The target is HypC, a hydrogenase expression/formation protein, and the binder is a nanobody (VHH). The site is a surface of β-strands and connecting loops in the N-terminal half of HypC, where hydrophobic side chains lie among polar and charged ones.

Target sequence: MCLGIPMLVRAVDDSHALCHGRGETRRISLALIEPPPPGSWVLVHLDTARAVLDPAEAAAIDAALDALEAAMTGTPLPDPADDPPPTLPPHLRERLQ

Starting nanobody sequence: QWQLVESGGGLVQAGGSLRLSCTASGFIVSDFDMAWYRQTAGNEREWVAFITKSGIIMYAKSVKGRFTISRDNAKNTVYLQMNSLKPEDTAVYYCATYYDDEYGRDKTHWGQGTPVTVSS

The predicted pose of the binder on its target:
């Protein structure tokens, strides 16, 4: 089963975009769609953008991917009612030890 | 604390050049994706140039061929070399760093900006 992932477009030229999603930034081909503006979400499969997504679609796909990943690894999903404390940038976390 | 401090902006004649610097403290620039943005009054910030932590570079169409982004890891600094400047390049230029927080949420840290004015 081939799965697409939602990625946020950071930068665009006429043929490619730099896209970020699920912890990675990758160069993505725009050969199959009209190049979207930076800030757009796209569905990425095989390093190619397949469709433009609205933010709600992207969030729903990410949630489904998180649930699938949790089921396959046995890792519980975060409780959606628990808001985490404000997250410090990575460089500040060391000071709290 | 994370800080990004932009410098090098100013007034320049059309056709001239400026080199902007973005010096980081509290983190190592090569560990993160970095970008330059610019903003004119009444408009949203627009991206200008991007450099990933792996060194992949991309430019906005309006500046490609005239601007160059680079990184000096020894000085923990990202540069934007701006050549062949046009009045349309007049803006406040911002440096940005992207990171994922503890919960995997995508976040952006911004500098305070450095103004650039290109006179005709």
């Amino acid at each position: 089963m081939c799965l697409g992932i939602p990625m946020l477009v950071r930068a665009v030229d006429d043929s490619h975009a730099l896209c970020h999603g699920r912890g990675e930034t990758r160069r993505i081909s725009l050969a199959l769609i009209e190049p979207p503006p930076p800030g757009s979400w796209v569905l990425v499969h095989l390093d190619t953008a397949r469709a433009v997504l609205d933010p709600a679609e992207a969030a729903a796909i990410d949630a489904a991917l998180d649930a699938l990943e949790a089921a396959m690894t046995g890792t519980p999903l975060p409780d959606p009612a628990d808001d985490p404390p404000p997250t410090l940038p990575p460089h500040l976390r060391e000071r709290l030890q | 604390q994370w800080q990004l401090v932009e410098s090098g902006g100013g007034l320049v004649q059309a056709g001239g050049s400026l080199r902007l610097s973005c010096t980081a403290s509290g983190f190592i620039v090569s560990d993160f994706d970095m970008a330059w943005y610019r903003q004119t009054a009444g408009n949203e910030r627009e991206w200008v140039a991007f450099i990933t932590k792996s060194g992949i570079i991309m430019y906005a169409k309006s500046v490609k061929g005239r601007f160059t982004i680079s990184r000096d890891n020894a000085k923990n600094t990202v540069y934007l070399q701006m050549n062949s400047l046009k009045p349309e390049d007049t803006a406040v230029y911002y440096c940005a760093t992207y990171y994922d927080d503890e919960y995997g949420r995508d976040k952006t840290h911004w500098g305070q900006g450095t103004p650039v004015t290109v006179s005709s």

All structures and outcomes are computed rather than measured, with each effect judged by how a predicted interface scores. Residues are numbered sequentially along each chain, not by an antibody scheme.

In the starting design, binder Trp47, Phe50 and Met58 cover a patch that includes target Ala11 and Leu18. Binder Asp33 and Asp100 hydrogen-bond to target Thr25 and His20, respectively, while binder Lys61 and Asp106 form salt bridges with target Asp14 and Arg10. Each candidate is compared with the baseline, the best design up to that point.

## Candidate 1: Thr52Glu

With Thr52Glu in CDR2, predicted binding is much weaker. The threonine only grazes target Leu18 and Thr25, and the glutamate variant cannot be placed reliably on the target. A longer, charged side chain may be hard to accommodate beside the leucine.

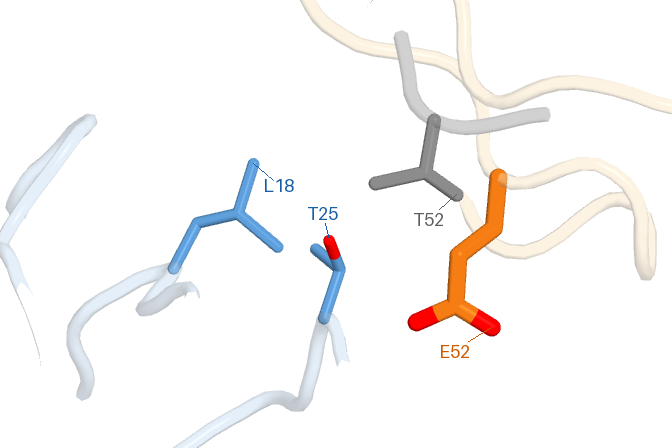
Thr52Glu is shown with the old side chain in gray, the new one in orange, and target Leu18 and Thr25 in blue. Each close-up shows one of several predicted models, with close polar atoms joined by dashes; some don't hold up in repeat predictions, and the text doesn't count them.

## Candidate 2: Tyr103Ser

Tyr103Ser in CDR3 leaves predicted binding essentially unchanged and is not kept. The tyrosine rests against target Pro84, whereas serine finds no lasting partner. The binder shifts, and its Met58 loses contact with target Ala11. The ring's contact with the proline appears dispensable.

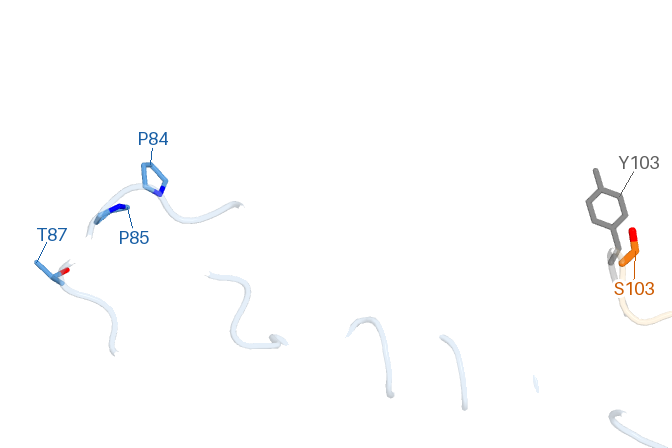
Tyr103Ser is shown with target Pro84, Pro85 and Thr87.

## Candidate 3: Ile56Arg

Ile56Arg in CDR2 is predicted to impair binding severely. Isoleucine lies at the edge of contact with target Leu18 and Arg27, and the variant yields no dependable complex. A plausible cause is the placement of a large positive group near both a hydrophobic residue and another arginine.

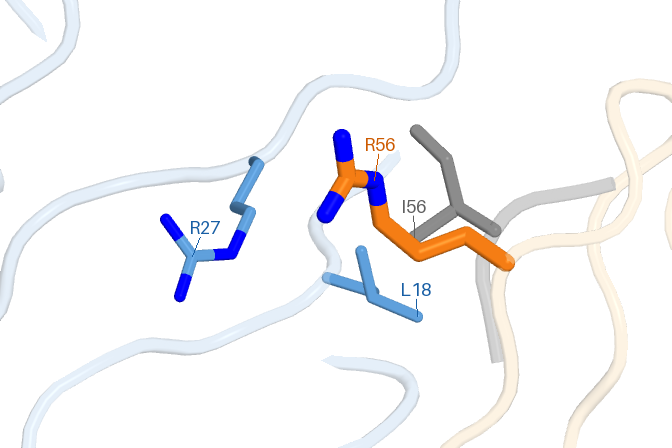
Ile56Arg appears beside target Leu18 and Arg27.

## Candidate 4: Phe27Tyr

Phe27Tyr in CDR1 is about level with the baseline by the score, so phenylalanine stays. Neither ring makes a persistent contact with the target, which suggests that the added hydroxyl has nothing to engage.

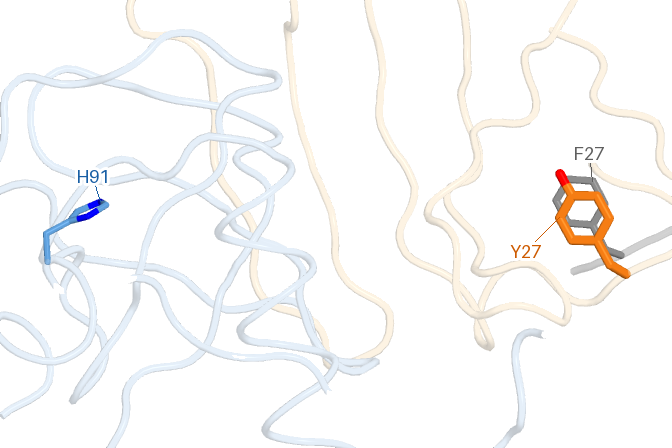
Phe27Tyr is drawn with target His91.

## Candidate 5: Tyr103His

Tyr103His produces no appreciable predicted gain or loss and is set aside. The binder moves, and histidine does not maintain the tyrosine's contact with target Pro84. Together with the serine result, this suggests that position 103 contributes little.

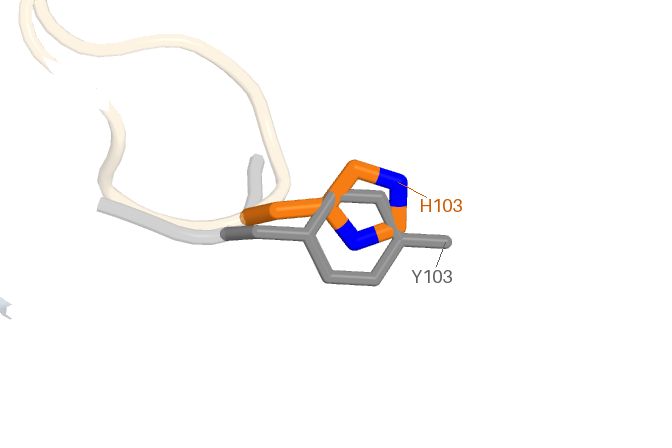
Tyr103His is shown with the old binder laid onto the new pose and no target residue close enough to draw.

## Candidate 6: Asp33Asn

Asp33Asn in CDR1 causes a large predicted loss. Aspartate sits against target Thr25 and hydrogen-bonds to it, while the asparagine variant has no reliable binding geometry. The two side chains are nearly the same size, so the loss probably reflects removal of the negative charge or replacement of an acceptor oxygen with a donor group.

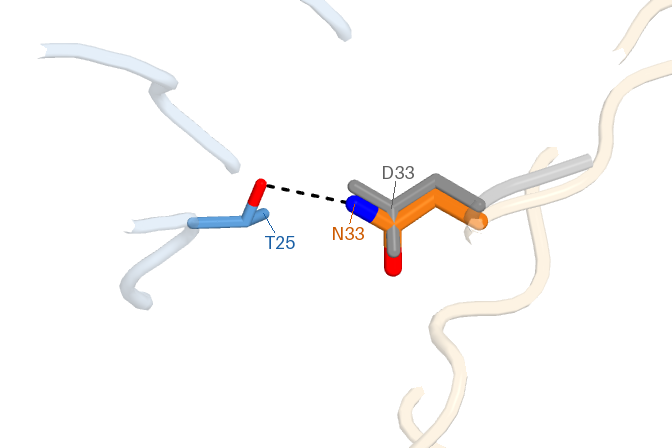
Asp33Asn is shown next to target Thr25.

## Candidate 7: Asp101Leu

Predicted binding is about the same after Asp101Leu in CDR3, and the starting design remains the baseline. Aspartate only brushes target Thr87 and Arg93, and leucine makes no stable contact in the shifted complex. The acid's proximity to that arginine seems to be worth little.

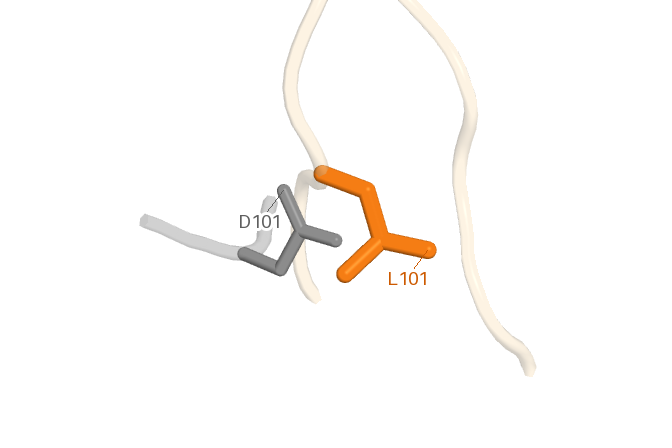
Asp101Leu is shown with the old binder superposed on the new pose and no target residue within drawing range.

## Candidate 8: Asp106Gln

Asp106Gln in CDR3 is predicted to improve binding and enters the baseline. Aspartate forms a salt bridge with target Arg10 and lies against target His20. In an adjusted pose, glutamine hydrogen-bonds to Arg10, keeps the His20 contact, adds a hydrogen bond to the His20 backbone and reaches target Leu8.

Glutamine is one carbon longer, and its amide can both donate and accept hydrogen bonds. That reach and versatility appear to outweigh the lost charge pair.

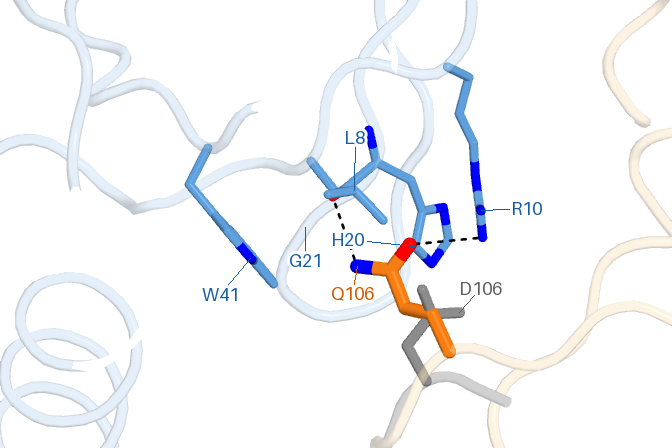
Asp106Gln is shown among target Leu8, Arg10, His20, Gly21 and Trp41.

## Candidate 9: Asp100Met

Asp100Met in CDR3 is inferior by the score to the new baseline. There, aspartate both hydrogen-bonds to target His20 and rests against it, but methionine holds no target contact. The binder shifts, and its Gln106 loses the bond to the His20 backbone. Asp100 may therefore help to position the loop as well as making its own contact.

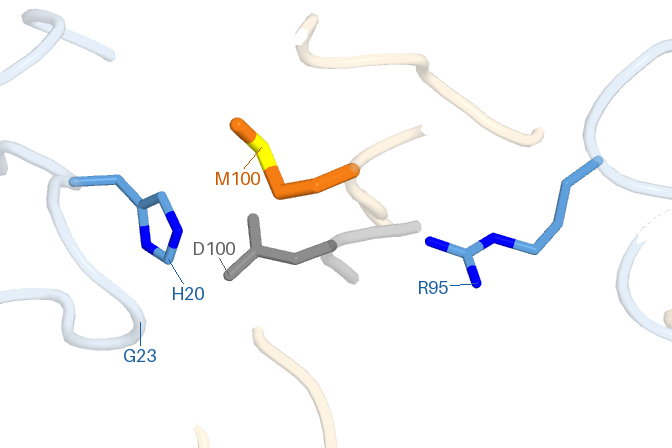
Asp100Met is drawn with target His20, Gly23 and Arg95.

## Candidate 10: Asp33Gln

Asp33Gln sharply reduces predicted binding. In place of a complex in which aspartate bonds to target Thr25, the prediction gives no trustworthy arrangement. A longer neutral amide does not substitute any more than asparagine does, consistent with a need for the carboxylate.

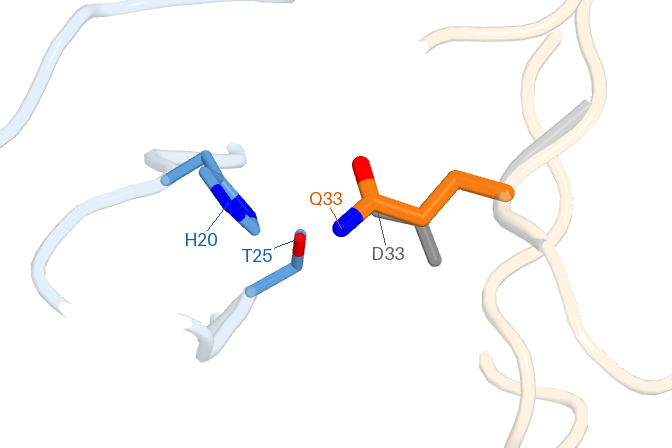
The Asp33Gln variant is laid onto the earlier design's pose, with target His20 and Thr25.

## Candidate 11: Asp100Tyr

Predicted binding is weaker with Asp100Tyr. Tyrosine retains both the hydrogen bond and the packing with target His20, and it also touches target Leu88. However, the binder repositions: its Asp33 no longer packs against target Thr25, and its Gln106 loses both packing and the backbone bond at His20. Fitting the bulky ring seems to cost more at other positions than it adds locally.

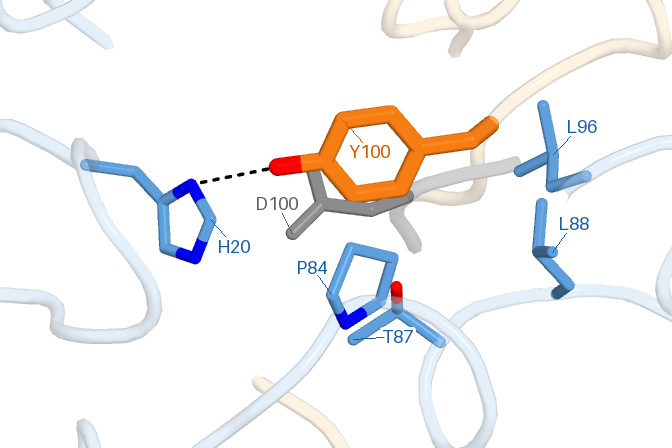
Asp100Tyr is shown with the old binder laid onto the new pose, among target His20, Pro84, Thr87, Leu88 and Leu96.

## Candidate 12: Asp100Leu

Asp100Leu brings a large predicted loss. The leucine side chain cannot reproduce the hydrogen bond to target His20 and settles on no other partner. Again the pose moves and binder Gln106 loses its bond to the His20 backbone. All three replacements share that loss, supporting a positioning role for Asp100, although the contacts do not explain why leucine fares worse than methionine.

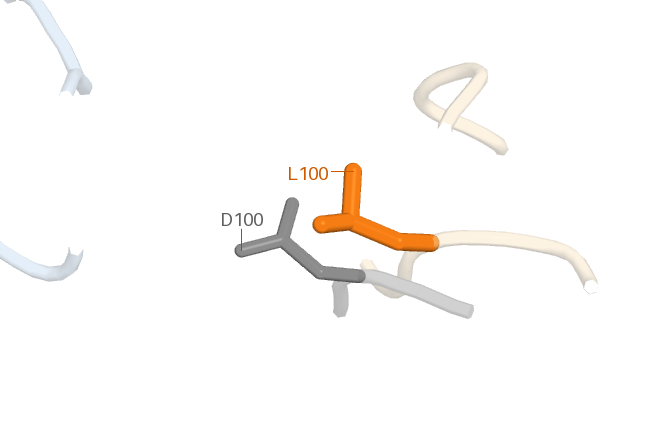
Asp100Leu is shown with the old binder overlaid on the new pose and no target residue near enough to include.

## Candidate 13: Asp33Asn

Asp33Asn, now made on the baseline containing Gln106, again leaves predicted binding much weaker. Without the aspartate that bonds to target Thr25, no well-defined complex emerges. The added CDR3 contacts evidently do not compensate for this change in CDR1.

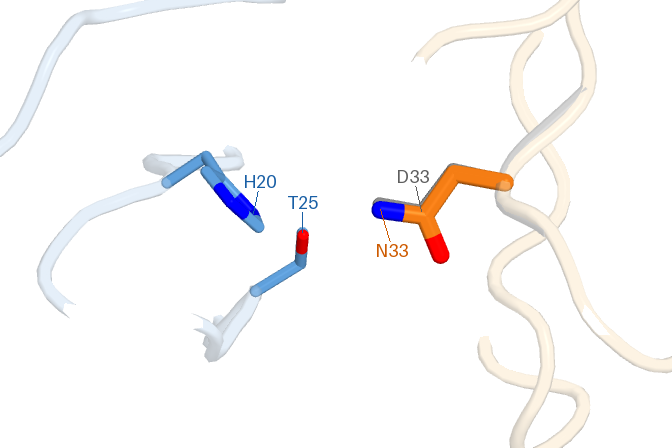
The Asp33Asn variant is superposed on the earlier design's pose, beside target His20 and Thr25.

## Candidate 14: Thr52Val

Thr52Val gives a predicted gain and is carried forward with Gln106. In the baseline, threonine packs against target Thr25, while valine contacts both Thr25 and target Leu18. The change replaces a hydroxyl with a methyl group and preserves the small, branched shape. A nonpolar surface probably suits the neighboring leucine better, an interpretation that also fits the large predicted loss with glutamate.

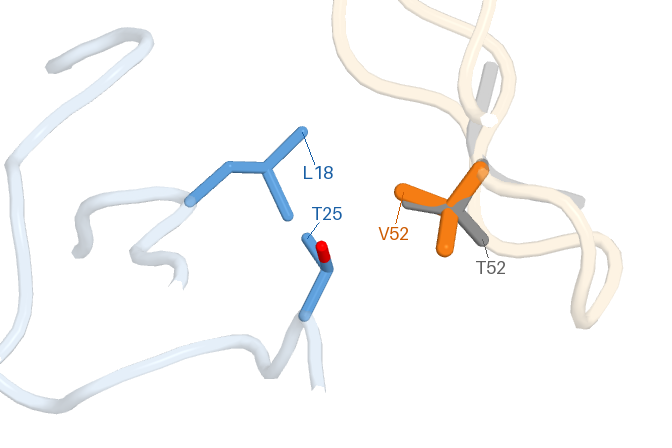
Thr52Val appears with target Leu18 and Thr25.

## Candidate 15: Phe50Leu

Phe50Leu in CDR2 is predicted to impair binding. Both side chains touch target Arg10, Ala11 and Leu18. Elsewhere, binder Trp47 trades target Val12 for Pro38, binder Ile56 and Met58 gain contacts with target Leu18 and Asp13, respectively, and binder Asp100 stops packing against target His20.

These mixed exchanges do not clearly account for the result. The broad aromatic ring may simply fill this part of the interface more closely than leucine does.

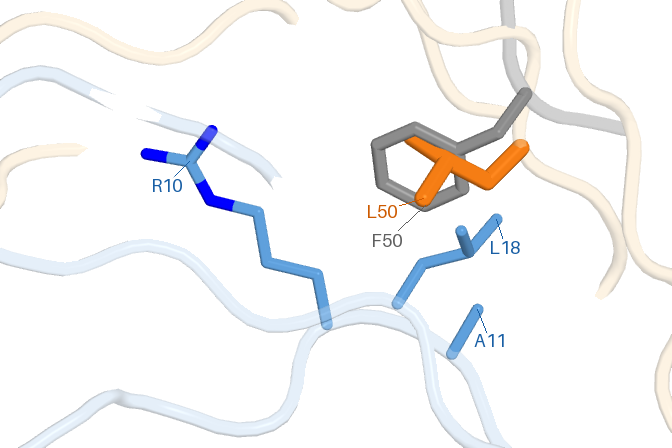
Phe50Leu is shown against target Arg10, Ala11 and Leu18.

## Candidate 16: Asp33Gly

Asp33Gly is far inferior by the score. Removing the side chain eliminates the hydrogen bond and packing with target Thr25, and the binder settles differently. Its Phe50 leaves target Arg10 and Ala11 and meets Thr25, while its Trp47 loses target Val12. New contacts from binder Ile56 to target Arg27 and from binder Tyr98 to target His20 do not make up the difference. The rearrangement suggests that Asp33 helps align the whole binding face.

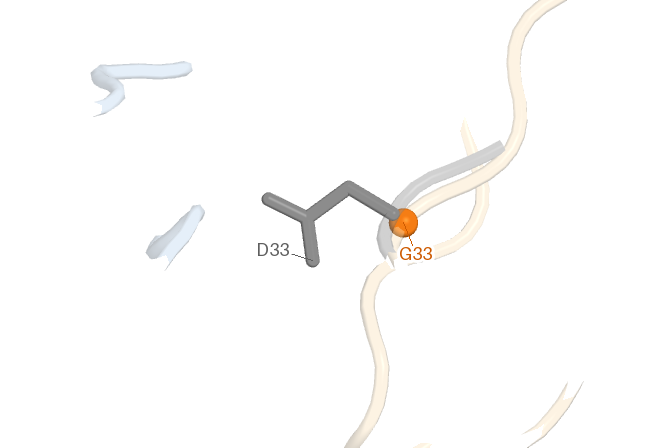
Asp33Gly is shown with the old binder laid onto the new pose and no target residue close enough to appear.

## Candidate 17: Tyr98Phe

With Tyr98Phe in CDR3, predicted binding is stronger, and the change joins Val52 and Gln106 in the baseline. Either ring lies against target Arg10, and the only added contact is between binder Met58 and target Asp13. Removing the hydroxyl may avoid the cost of partly burying a polar group, but the contacts alone do not establish the cause.

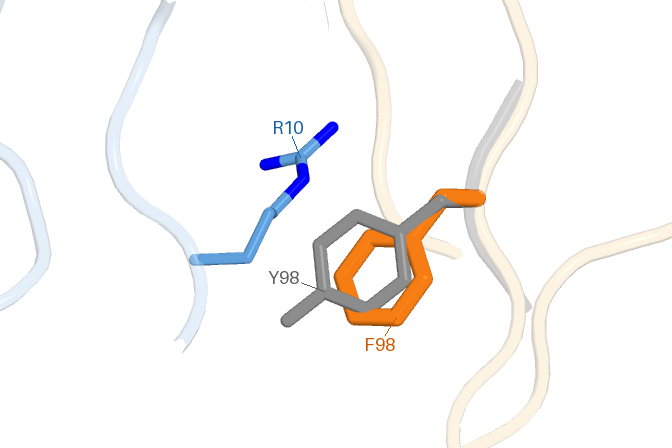
Tyr98Phe is drawn beside target Arg10.

## Candidate 18: Asp33Ser

Predicted binding is greatly reduced by Asp33Ser. The variant cannot be docked with confidence, so no replacement for the aspartate's contact with target Thr25 can be identified. Serine can form hydrogen bonds but is shorter and uncharged, which again suggests that polarity alone is insufficient here.

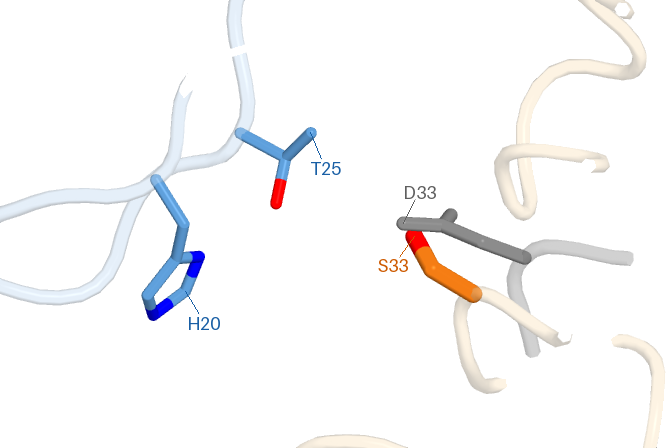
Asp33Ser is shown with target His20 and Thr25.

## Candidate 19: Phe98Ile

Phe98Ile results in a large predicted loss, so phenylalanine is retained. Isoleucine still touches target Arg10, but the binder shifts and its Met58 loses target Asp13. A flat aromatic ring can interact favorably with arginine's planar, positive group in a way that a branched aliphatic chain cannot. This may explain why both phenylalanine and tyrosine suit the position.

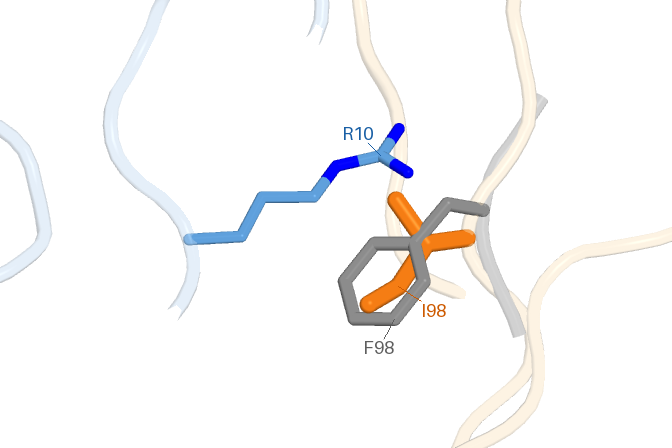
Phe98Ile appears next to target Arg10.

## The resulting design

The best design overall is candidate 17, which combines Thr52Val, Tyr98Phe and Asp106Gln. Its predicted binding is much stronger than that of the starting design, and its interface is modelled with confidence.

Final nanobody sequence: QWQLVESGGGLVQAGGSLRLSCTASGFIVSDFDMAWYRQTAGNEREWVAFIVKSGIIMYAKSVKGRFTISRDNAKNTVYLQMNSLKPEDTAVYYCATFYDDEYGRQKTHWGQGTPVTVSS

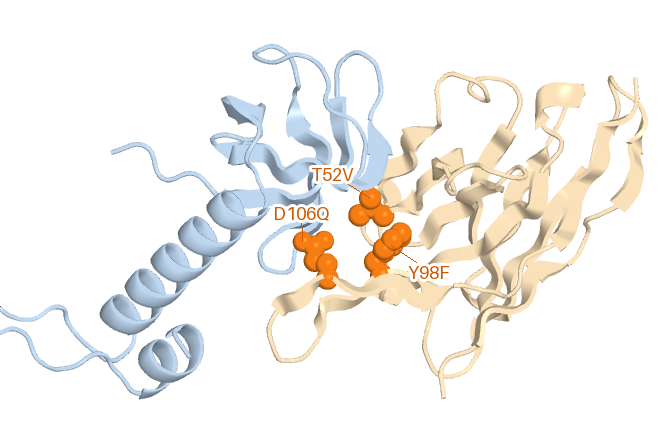
The whole final complex is shown with the target in pale blue, the binder in pale orange and the side chains that differ from the start as orange spheres.

The predictions favor a binder that combines close nonpolar packing on the HypC strands with precisely placed polar groups. Aspartate is preferred at binder position 33, facing target Thr25, and at position 100, facing target His20. At binder position 106, glutamine is preferred to aspartate and links target Leu8, Arg10 and His20.

For packing, the predictions favor a small, nonpolar valine at binder position 52, against target Leu18 and Thr25, and phenylalanines at positions 50 and 98, both touching target Arg10. Binder Trp47 and Met58 cover the region around target Ala11 and Val12, and binder Lys61 pairs with target Asp14, although no candidate tests these three positions. The changes tried at binder positions 27, 101 and 103 make little difference.

The changes to avoid, according to the predictions, are replacing binder Asp33 or Asp100, introducing long charged side chains such as Glu52 or Arg56 near target Leu18, and exchanging the aromatic ring at binder position 50 or 98 for an aliphatic side chain, even one that touches the same target residues.